User: A proline sits in a loop beside the strands of my target, a DUF806 family protein from Fructobacillus sp. CRL 2054. How does this 70-residue minibinder meet it?

Target: MTALSNLYGLLDGHFDWVDNTYIKAIPDDAPNNSTFIFMRDSTQQLKDFGSNAFRSMQYDLEIQIYYSTESELDYDSVELNLMRFLISNGYVIETVRGRIQDPDTAQDYQTIIVGKTERGI

Starting binder: SEKRERARDWLEHFVGSSPSEIARVLRSLGRLSVETKRILKDIARRLIDEGPPEDREFYEIVYRFLEARL

Structure prediction before any mutation:
Amino acid sequence: MTALSNLYGLLDGHFDWVDNTYIKAIPDDAPNNSTFIFMRDSTQQLKDFGSNAFRSMQYDLEIQIYYSTESELDYDSVELNLMRFLISNGYVIETVRGRIQDPDTAQDYQTIIVGKTERGI
Amino acid sequence: SEKRERARDWLEHFVGSSPSEIARVLRSLGRLSVETKRILKDIARRLIDEGPPEDREFYEIVYRFLEARL
Repeated sequence: MTALSNLYGLLDGHFDWVDNTYIKAIPDDAPNNSTFIFMRDSTQQLKDFGSNAFRSMQYDLEIQIYYSTESELDYDSVELNLMRFLISNGYVIETVRGRIQDPDTAQDYQTIIVGKTERGI
Repeated sequence: SEKRERARDWLEHFVGSSPSEIARVLRSLGRLSVETKRILKDIARRLIDEGPPEDREFYEIVYRFLEARL
């Protein structure tokens, strides 16, 4: 089980406003009149907090929320709910990039970088 | 055009990106359609030539990436 597959299992089918959930690649035929979540690996970082013996591994995952071009969702509300859900499941919200329009599909999308620290051993 | 304006806005959004962010931007560039890549290459060229000098390095990275793939 990978960090990416665990996040997929958590999000897939969870929110009624999400039509599809994709990992690693957005399908070429993903319709722009659908709202979907896309996720992929971002970085994997060793965290060192000085010269004491404690080390951890940070797993960074990228989440992109693509909204239907016809969306009537309150973007701020649904994004806040998603982030609260992730936090309640042990993720840290590291970055929220700001919504922009995809140059191909004209969909608004948000990018969120999340981390989950593997502790012990 | 509307698509060109979206492409310009999208690219300008990433000005000032950190090195790790630039890597993610380039992966996103690679996914875009050939038409959009051509538009972005032209936009990057113009911003290298006519844009703020402090942003030139970013647009050169984008331009070289797209030039190699088109």

Expert: That proline, Pro103, is surrounded by the binder's Arg6, Trp10, Leu32 and Thr36. The binder's first helix also covers target Ile100, while its second crosses strands bearing Arg40 and Arg97's neighbouring loop. All structures and outcomes here are computed predictions, untested by experiment. Each trial makes substitutions in the binder and is compared with the reference, the best design so far.

User: The first trial is W10L+T36N. Trp10 rests on target Ile100 and Pro103 and hydrogen-bonds to Tyr109; Thr36 touches Pro103 and hydrogen-bonds to Asp104. What happens?

Expert: Predicted binding is greatly reduced, and the binder has no reliable placement. Both substitutions alter the cover over Pro103, so either could be responsible.

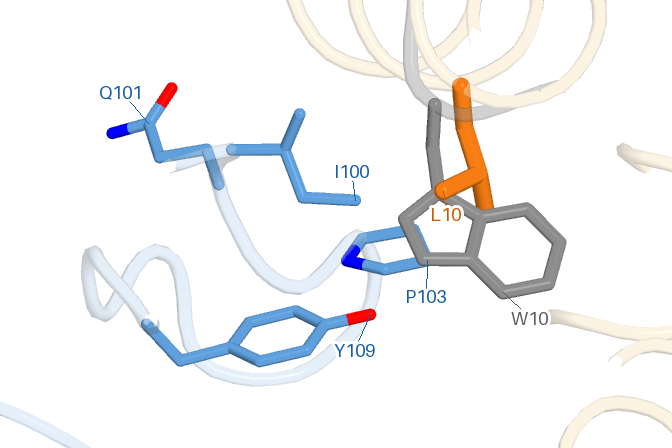
W10L overlaid on the reference pose near target Ile100, Pro103 and Tyr109, with the old side chain gray, the new one orange and target residues blue. These views use one predicted model apiece and draw its polar contacts as dashes; some don't hold up in repeat predictions, and the text doesn't count them.

User: What about F14R+S33T? Phe14 lies against target Arg97 and Ile100, and Ser33 hydrogen-bonds to Asp104.

Expert: The predicted effect is strongly negative. Arg14 hydrogen-bonds to target Tyr109 and Thr33 still holds Asp104, but the binder's Lys3 and Arg31 lose their salt bridges. Replacing a ring with a positive charge near target Arg97 may unsettle the fit.

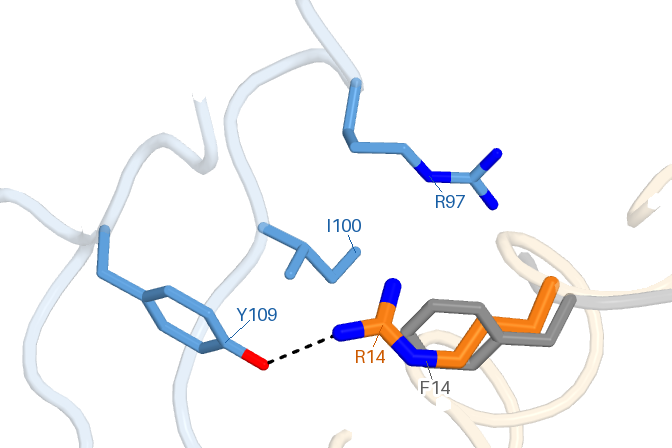
F14R beside target Arg97, Ile100 and Tyr109.

User: F14S+T36E changes the ring on target Arg97 and Ile100, and the threonine at Pro103 and Asp104. How does it fare?

Expert: Predicted binding falls sharply, with no dependable pose. Serine probably leaves a gap, and glutamate could repel target Asp104.

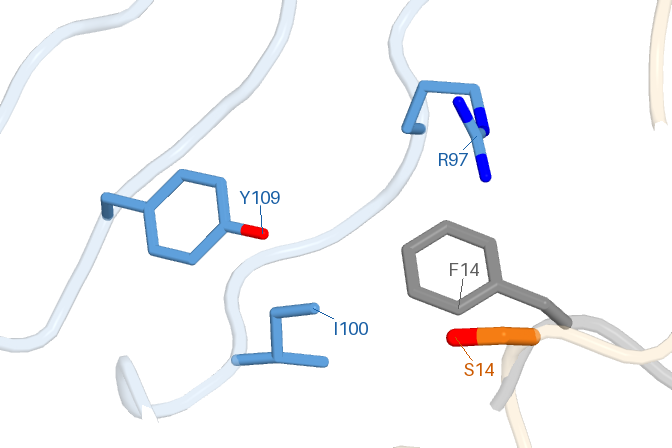
F14S overlaid on the reference pose near target Arg97, Ile100 and Tyr109.

User: Next is H13L+E21D+R31Y. His13 touches target Ile100 and Glu21 pairs with Arg97. Arg31 contacts Ile26, hydrogen-bonds to Tyr66 and forms a salt bridge with Asp102.

Expert: The predicted effect is heavily negative, and placement becomes uncertain. Tyrosine cannot replace the salt bridge, and the shorter aspartate may not reach target Arg97, though the three changes cannot be separated.

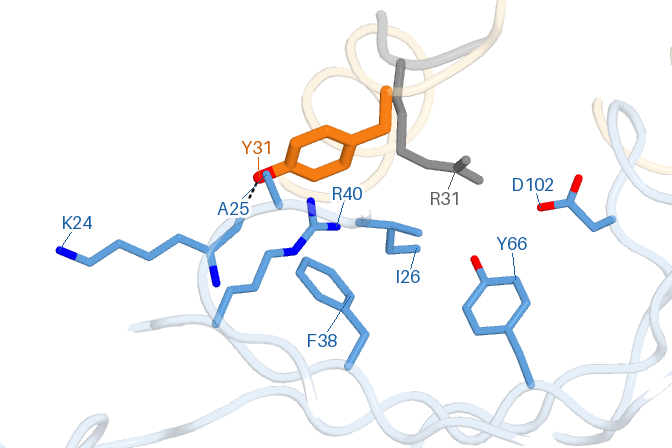
R31Y among target Ile26, Arg40, Tyr66 and Asp102.

User: And R6G+L32V? Arg6 lies along target Gln101 and Ala106 and hydrogen-bonds to the Pro103 backbone. Leu32 touches Pro103 and Asp104.

Expert: Predicted binding is much reduced, without a clear pose. Both replacements take bulk away from the target loop, and glycine may also loosen the first helix.

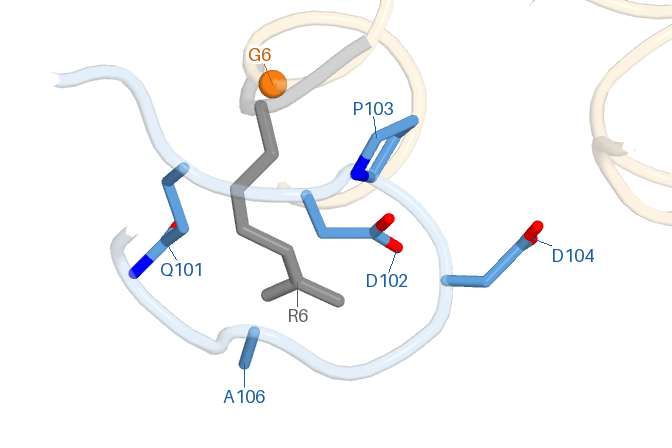
R6G near target Gln101, Pro103 and Ala106.

User: In R24K+R27M, Arg24 hydrogen-bonds to target Ser42, touches Ile113 and sits near the similarly charged Arg97. Arg27 lies against target Arg40. What follows?

Expert: Predicted binding is reduced. Lys24 keeps the Ser42 bond and the charge near Arg97 but leaves Ile113, while Met27 only grazes Arg40. The binder's Phe14 and Glu21 also lose Arg97. Packing seems to be given up with only partial relief from repulsion.

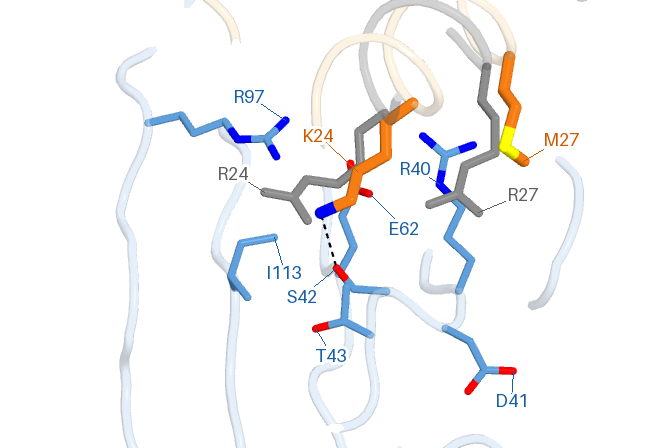
R24K and R27M near target Arg40, Ser42, Arg97 and Ile113.

User: What of H13F+R24S? His13 touches target Ile100, and Arg24 has those contacts with Ser42, Ile113 and Arg97.

Expert: Predicted binding is improved, making this the reference. Phe13 spreads across target Arg97, Gly98 and Ile100, although Phe14 slips off Ile100. Ser24 hydrogen-bonds to target Glu62. Broader ring packing may help, as may removing a positive charge beside Arg97, which lysine retained.

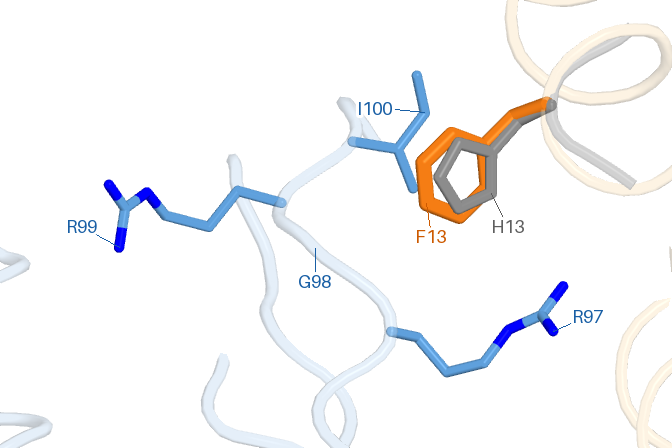
H13F against target Arg97, Gly98 and Ile100.

User: Now take F13Y+A23M+L32V. Phe13 covers target Arg97, Gly98 and Ile100, Ala23 has no stable contact, and Leu32 meets Pro103 and Asp104.

Expert: The predicted effect is strongly negative. Tyr13 hydrogen-bonds to the target backbone at Arg97 and Gly98, and Met23 finds no partner. Val32 leaves Pro103 and just brushes Asp104, while the binder's Ser24 and Arg27 lose Glu62 and Arg40. Valine may be too short here, consistent with its earlier appearance.

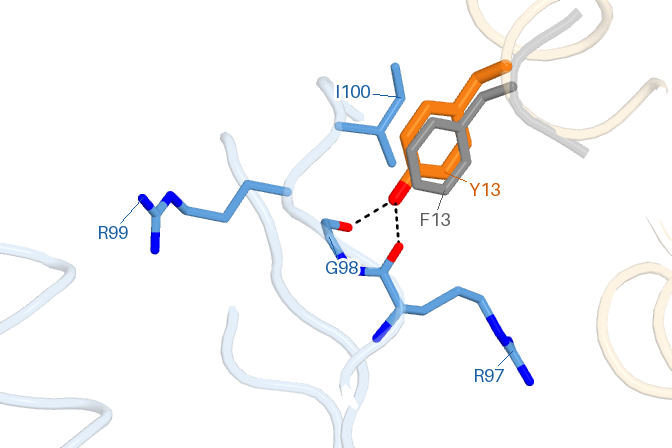
F13Y beside target Arg97, Gly98 and Ile100.

User: How about A7W+A23T? Ala7 skims target Pro103, and Ala23 makes no lasting contact.

Expert: Predicted binding drops steeply, and no pose is trustworthy. Tryptophan may crowd the proline, and threonine suits a helix less well than alanine.

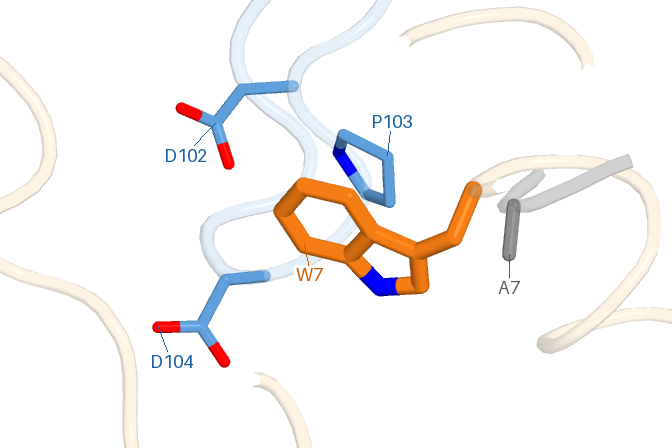
A7W beside target Asp102, Pro103 and Asp104.

User: A7L+S20Q also changes the alanine skimming target Pro103, along with a serine that has no regular partner. What does that give?

Expert: A large negative predicted effect. Leu7 does pack against Pro103, but the binder's Arg6 loses Gln101, Ala106 and the Pro103 backbone. Gln20 remains unengaged. The extra bulk at position 7 plausibly displaces the neighbouring arginine.

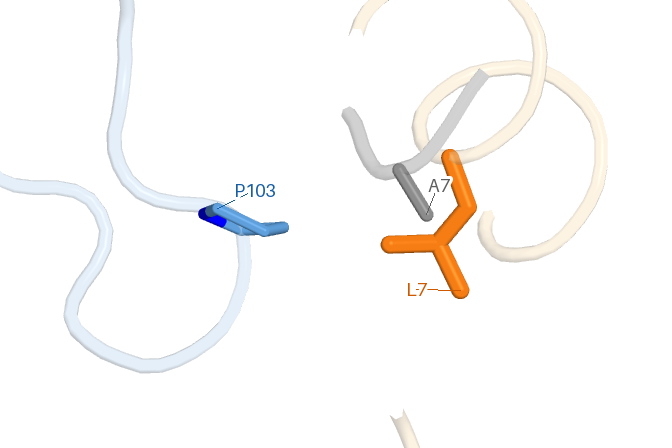
A7L against target Pro103.

User: Consider R6W+W10M. Arg6 holds target Gln101, Ala106 and the Pro103 backbone; Trp10 meets Ile100, Pro103 and Tyr109.

Expert: Predicted binding is greatly reduced, with no settled placement. Tryptophan probably cannot mimic arginine's long reach to the backbone, and methionine offers no flat face to the proline.

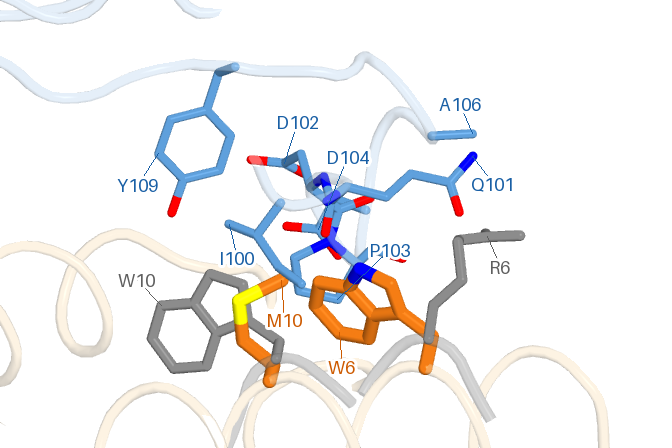
R6W and W10M overlaid on the reference pose near target Ile100, Gln101, Pro103 and Tyr109.

User: What does K3R+S28D do? Lys3 forms a salt bridge with target Asp104, and Ser28 hydrogen-bonds to Arg40.

Expert: The predicted effect is positive, and both substitutions join the reference. Arg3 keeps the Asp104 bridge. Asp28 forms a salt bridge with target Arg40 and hydrogen-bonds to Gln64, despite lying near Glu62. An acid likely suits this arginine-rich patch, though Arg3 may contribute too.

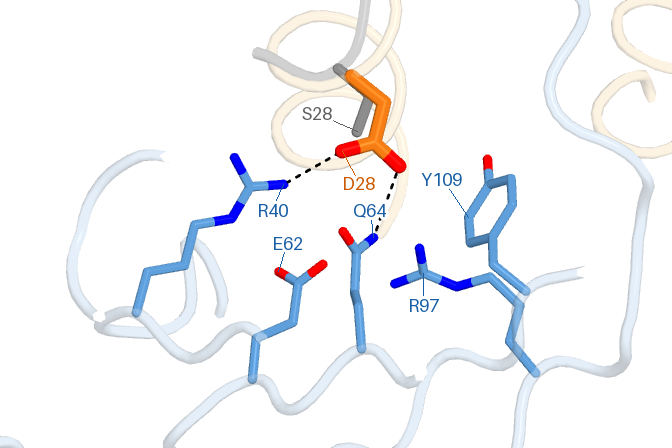
S28D among target Arg40, Glu62, Gln64, Arg97 and Tyr109.

User: Then R6Q+D28L? Arg6 contacts target Gln101, Pro103 and Ala106, while Asp28 engages Arg40 and Gln64.

Expert: Predicted binding is reduced, and the binder adopts a different pose. Gln6 hydrogen-bonds to target Ser77, and Leu28 settles against Glu79, Leu80 and Met83. Removing both charged anchors apparently lets it drift to a more hydrophobic patch.

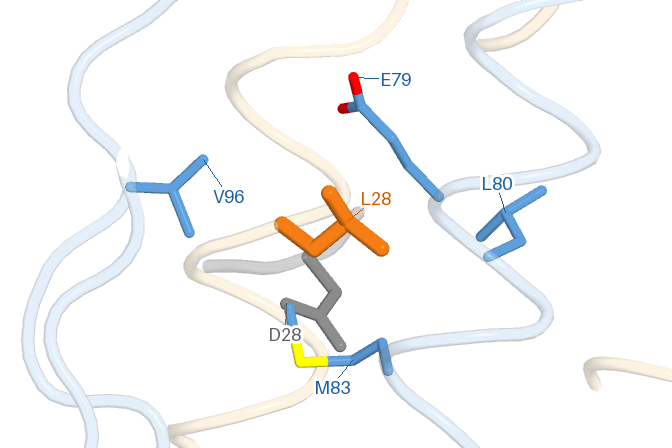
D28L, with the old binder overlaid on the new pose, near target Glu79, Leu80 and Met83.

User: In E2R+A7S, Glu2 has no consistent target contact and Ala7 lightly touches Pro103. What is predicted?

Expert: Predicted binding is sharply reduced, and the pose is unresolved. The contacts do not explain so large a change.

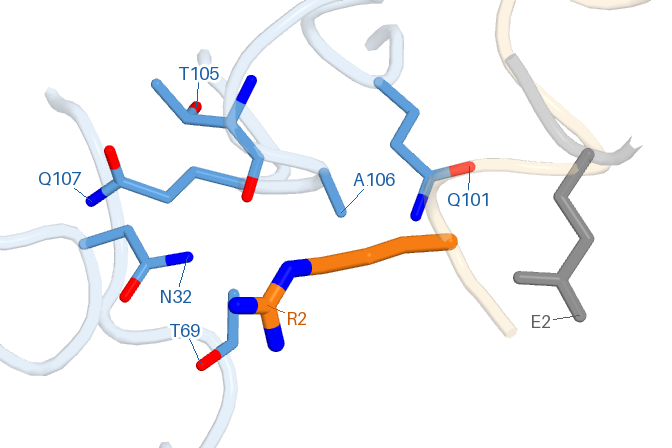
E2R overlaid on the reference pose near target Gln101, Thr105, Ala106 and Gln107.

User: And W10F+S17A+L32F? Trp10 meets target Ile100, Pro103 and Tyr109, Ser17 has no steady partner, and Leu32 touches Pro103 and Asp104.

Expert: Predicted binding is improved, and all three carry into the reference. Phe10 keeps Ile100 and Pro103 without the Tyr109 hydrogen bond, Phe32 rests on Pro103, and Ala17 stays unengaged. The binder's Ser24 and Val25 gain contact with target Arg97, and Arg27 hydrogen-bonds to Ser42. Aromatic faces often suit proline and may let the second helix seat better, but no substitution is isolated.

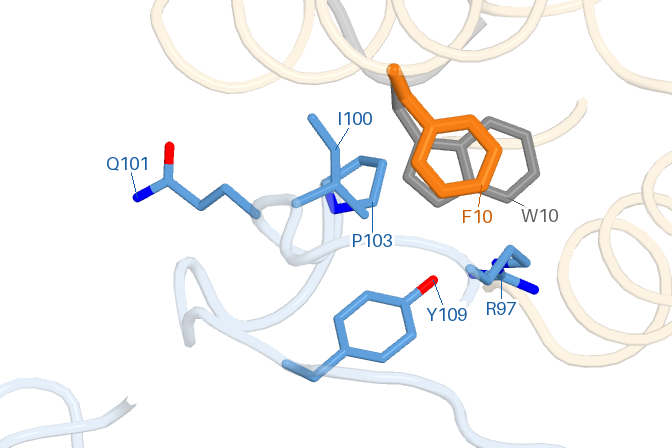
W10F near target Ile100, Pro103 and Tyr109.

User: What happens with R3Y+R31E? Arg3 pairs with target Asp104. Arg31 pairs with Asp102, contacts Ile26 and Tyr66, and lies near Arg40.

Expert: The predicted effect is severely negative, leaving no credible pose. Neither replacement can form a salt bridge with an aspartate, and Glu31 would probably repel target Asp102.

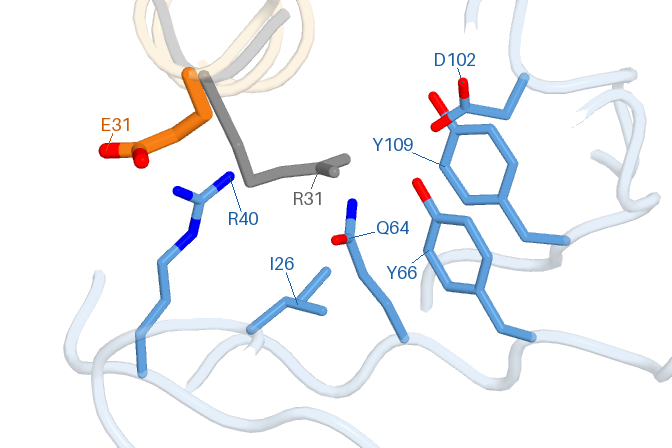
R31E overlaid on the reference pose near target Ile26, Arg40, Tyr66 and Asp102.

User: How does F10V+E21F+F32Y fare? Phe10 covers target Ile100 and Pro103, Glu21 now only grazes Thr95, and Phe32 lies on Pro103.

Expert: Predicted binding is far lower, with no reliable placement. Valine probably underfills position 10, while tyrosine's hydroxyl may fit poorly by the loop. The role of Phe21 is unclear.

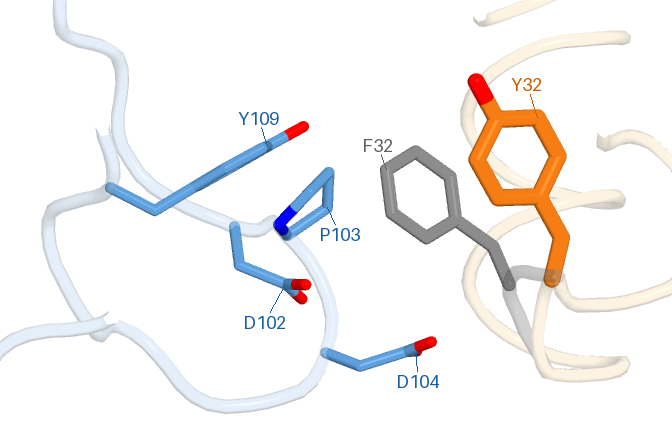
F32Y overlaid on the reference pose near target Asp102, Pro103, Asp104 and Tyr109.

User: Which design is best overall?

Expert: The one carrying K3R+W10F+H13F+S17A+R24S+S28D+L32F. Its predicted binding is greatly improved over the start, and its interface is modelled with confidence.

Final binder: SERRERARDFLEFFVGASPSEIASVLRDLGRFSVETKRILKDIARRLIDEGPPEDREFYEIVYRFLEARL

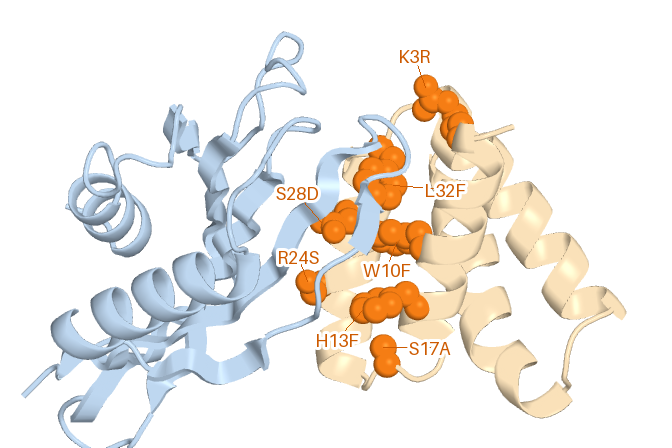
The final complex, with the target pale blue, the binder pale orange and side chains that differ from the start shown as orange spheres.

User: So what does this target want from a binder?

Expert: The predictions favor phenylalanines at binder positions 10 and 32 around target Pro103, and at 13 and 14 over the stretch from Arg97 to Ile100. They favor arginines at 3 and 31 for target Asp104 and Asp102, and at 6 for the Pro103 backbone, with Ser33 and Thr36 hydrogen-bonding to Asp104.

Across the strands, they favor a small polar residue at binder position 24 and aspartate at 28, which in the final model bridges target Arg40 and Arg97. The binder's Arg27 reaches target Ser42 and Glu62.

Designs are predicted to fare worse when they replace Ala7 or Arg6, lose the ring at 10 or 14, shorten position 32, put tyrosine at 13 or 32, or remove the charges facing the target's aspartates. Since substitutions always come in groups, these preferences for single positions remain inferences.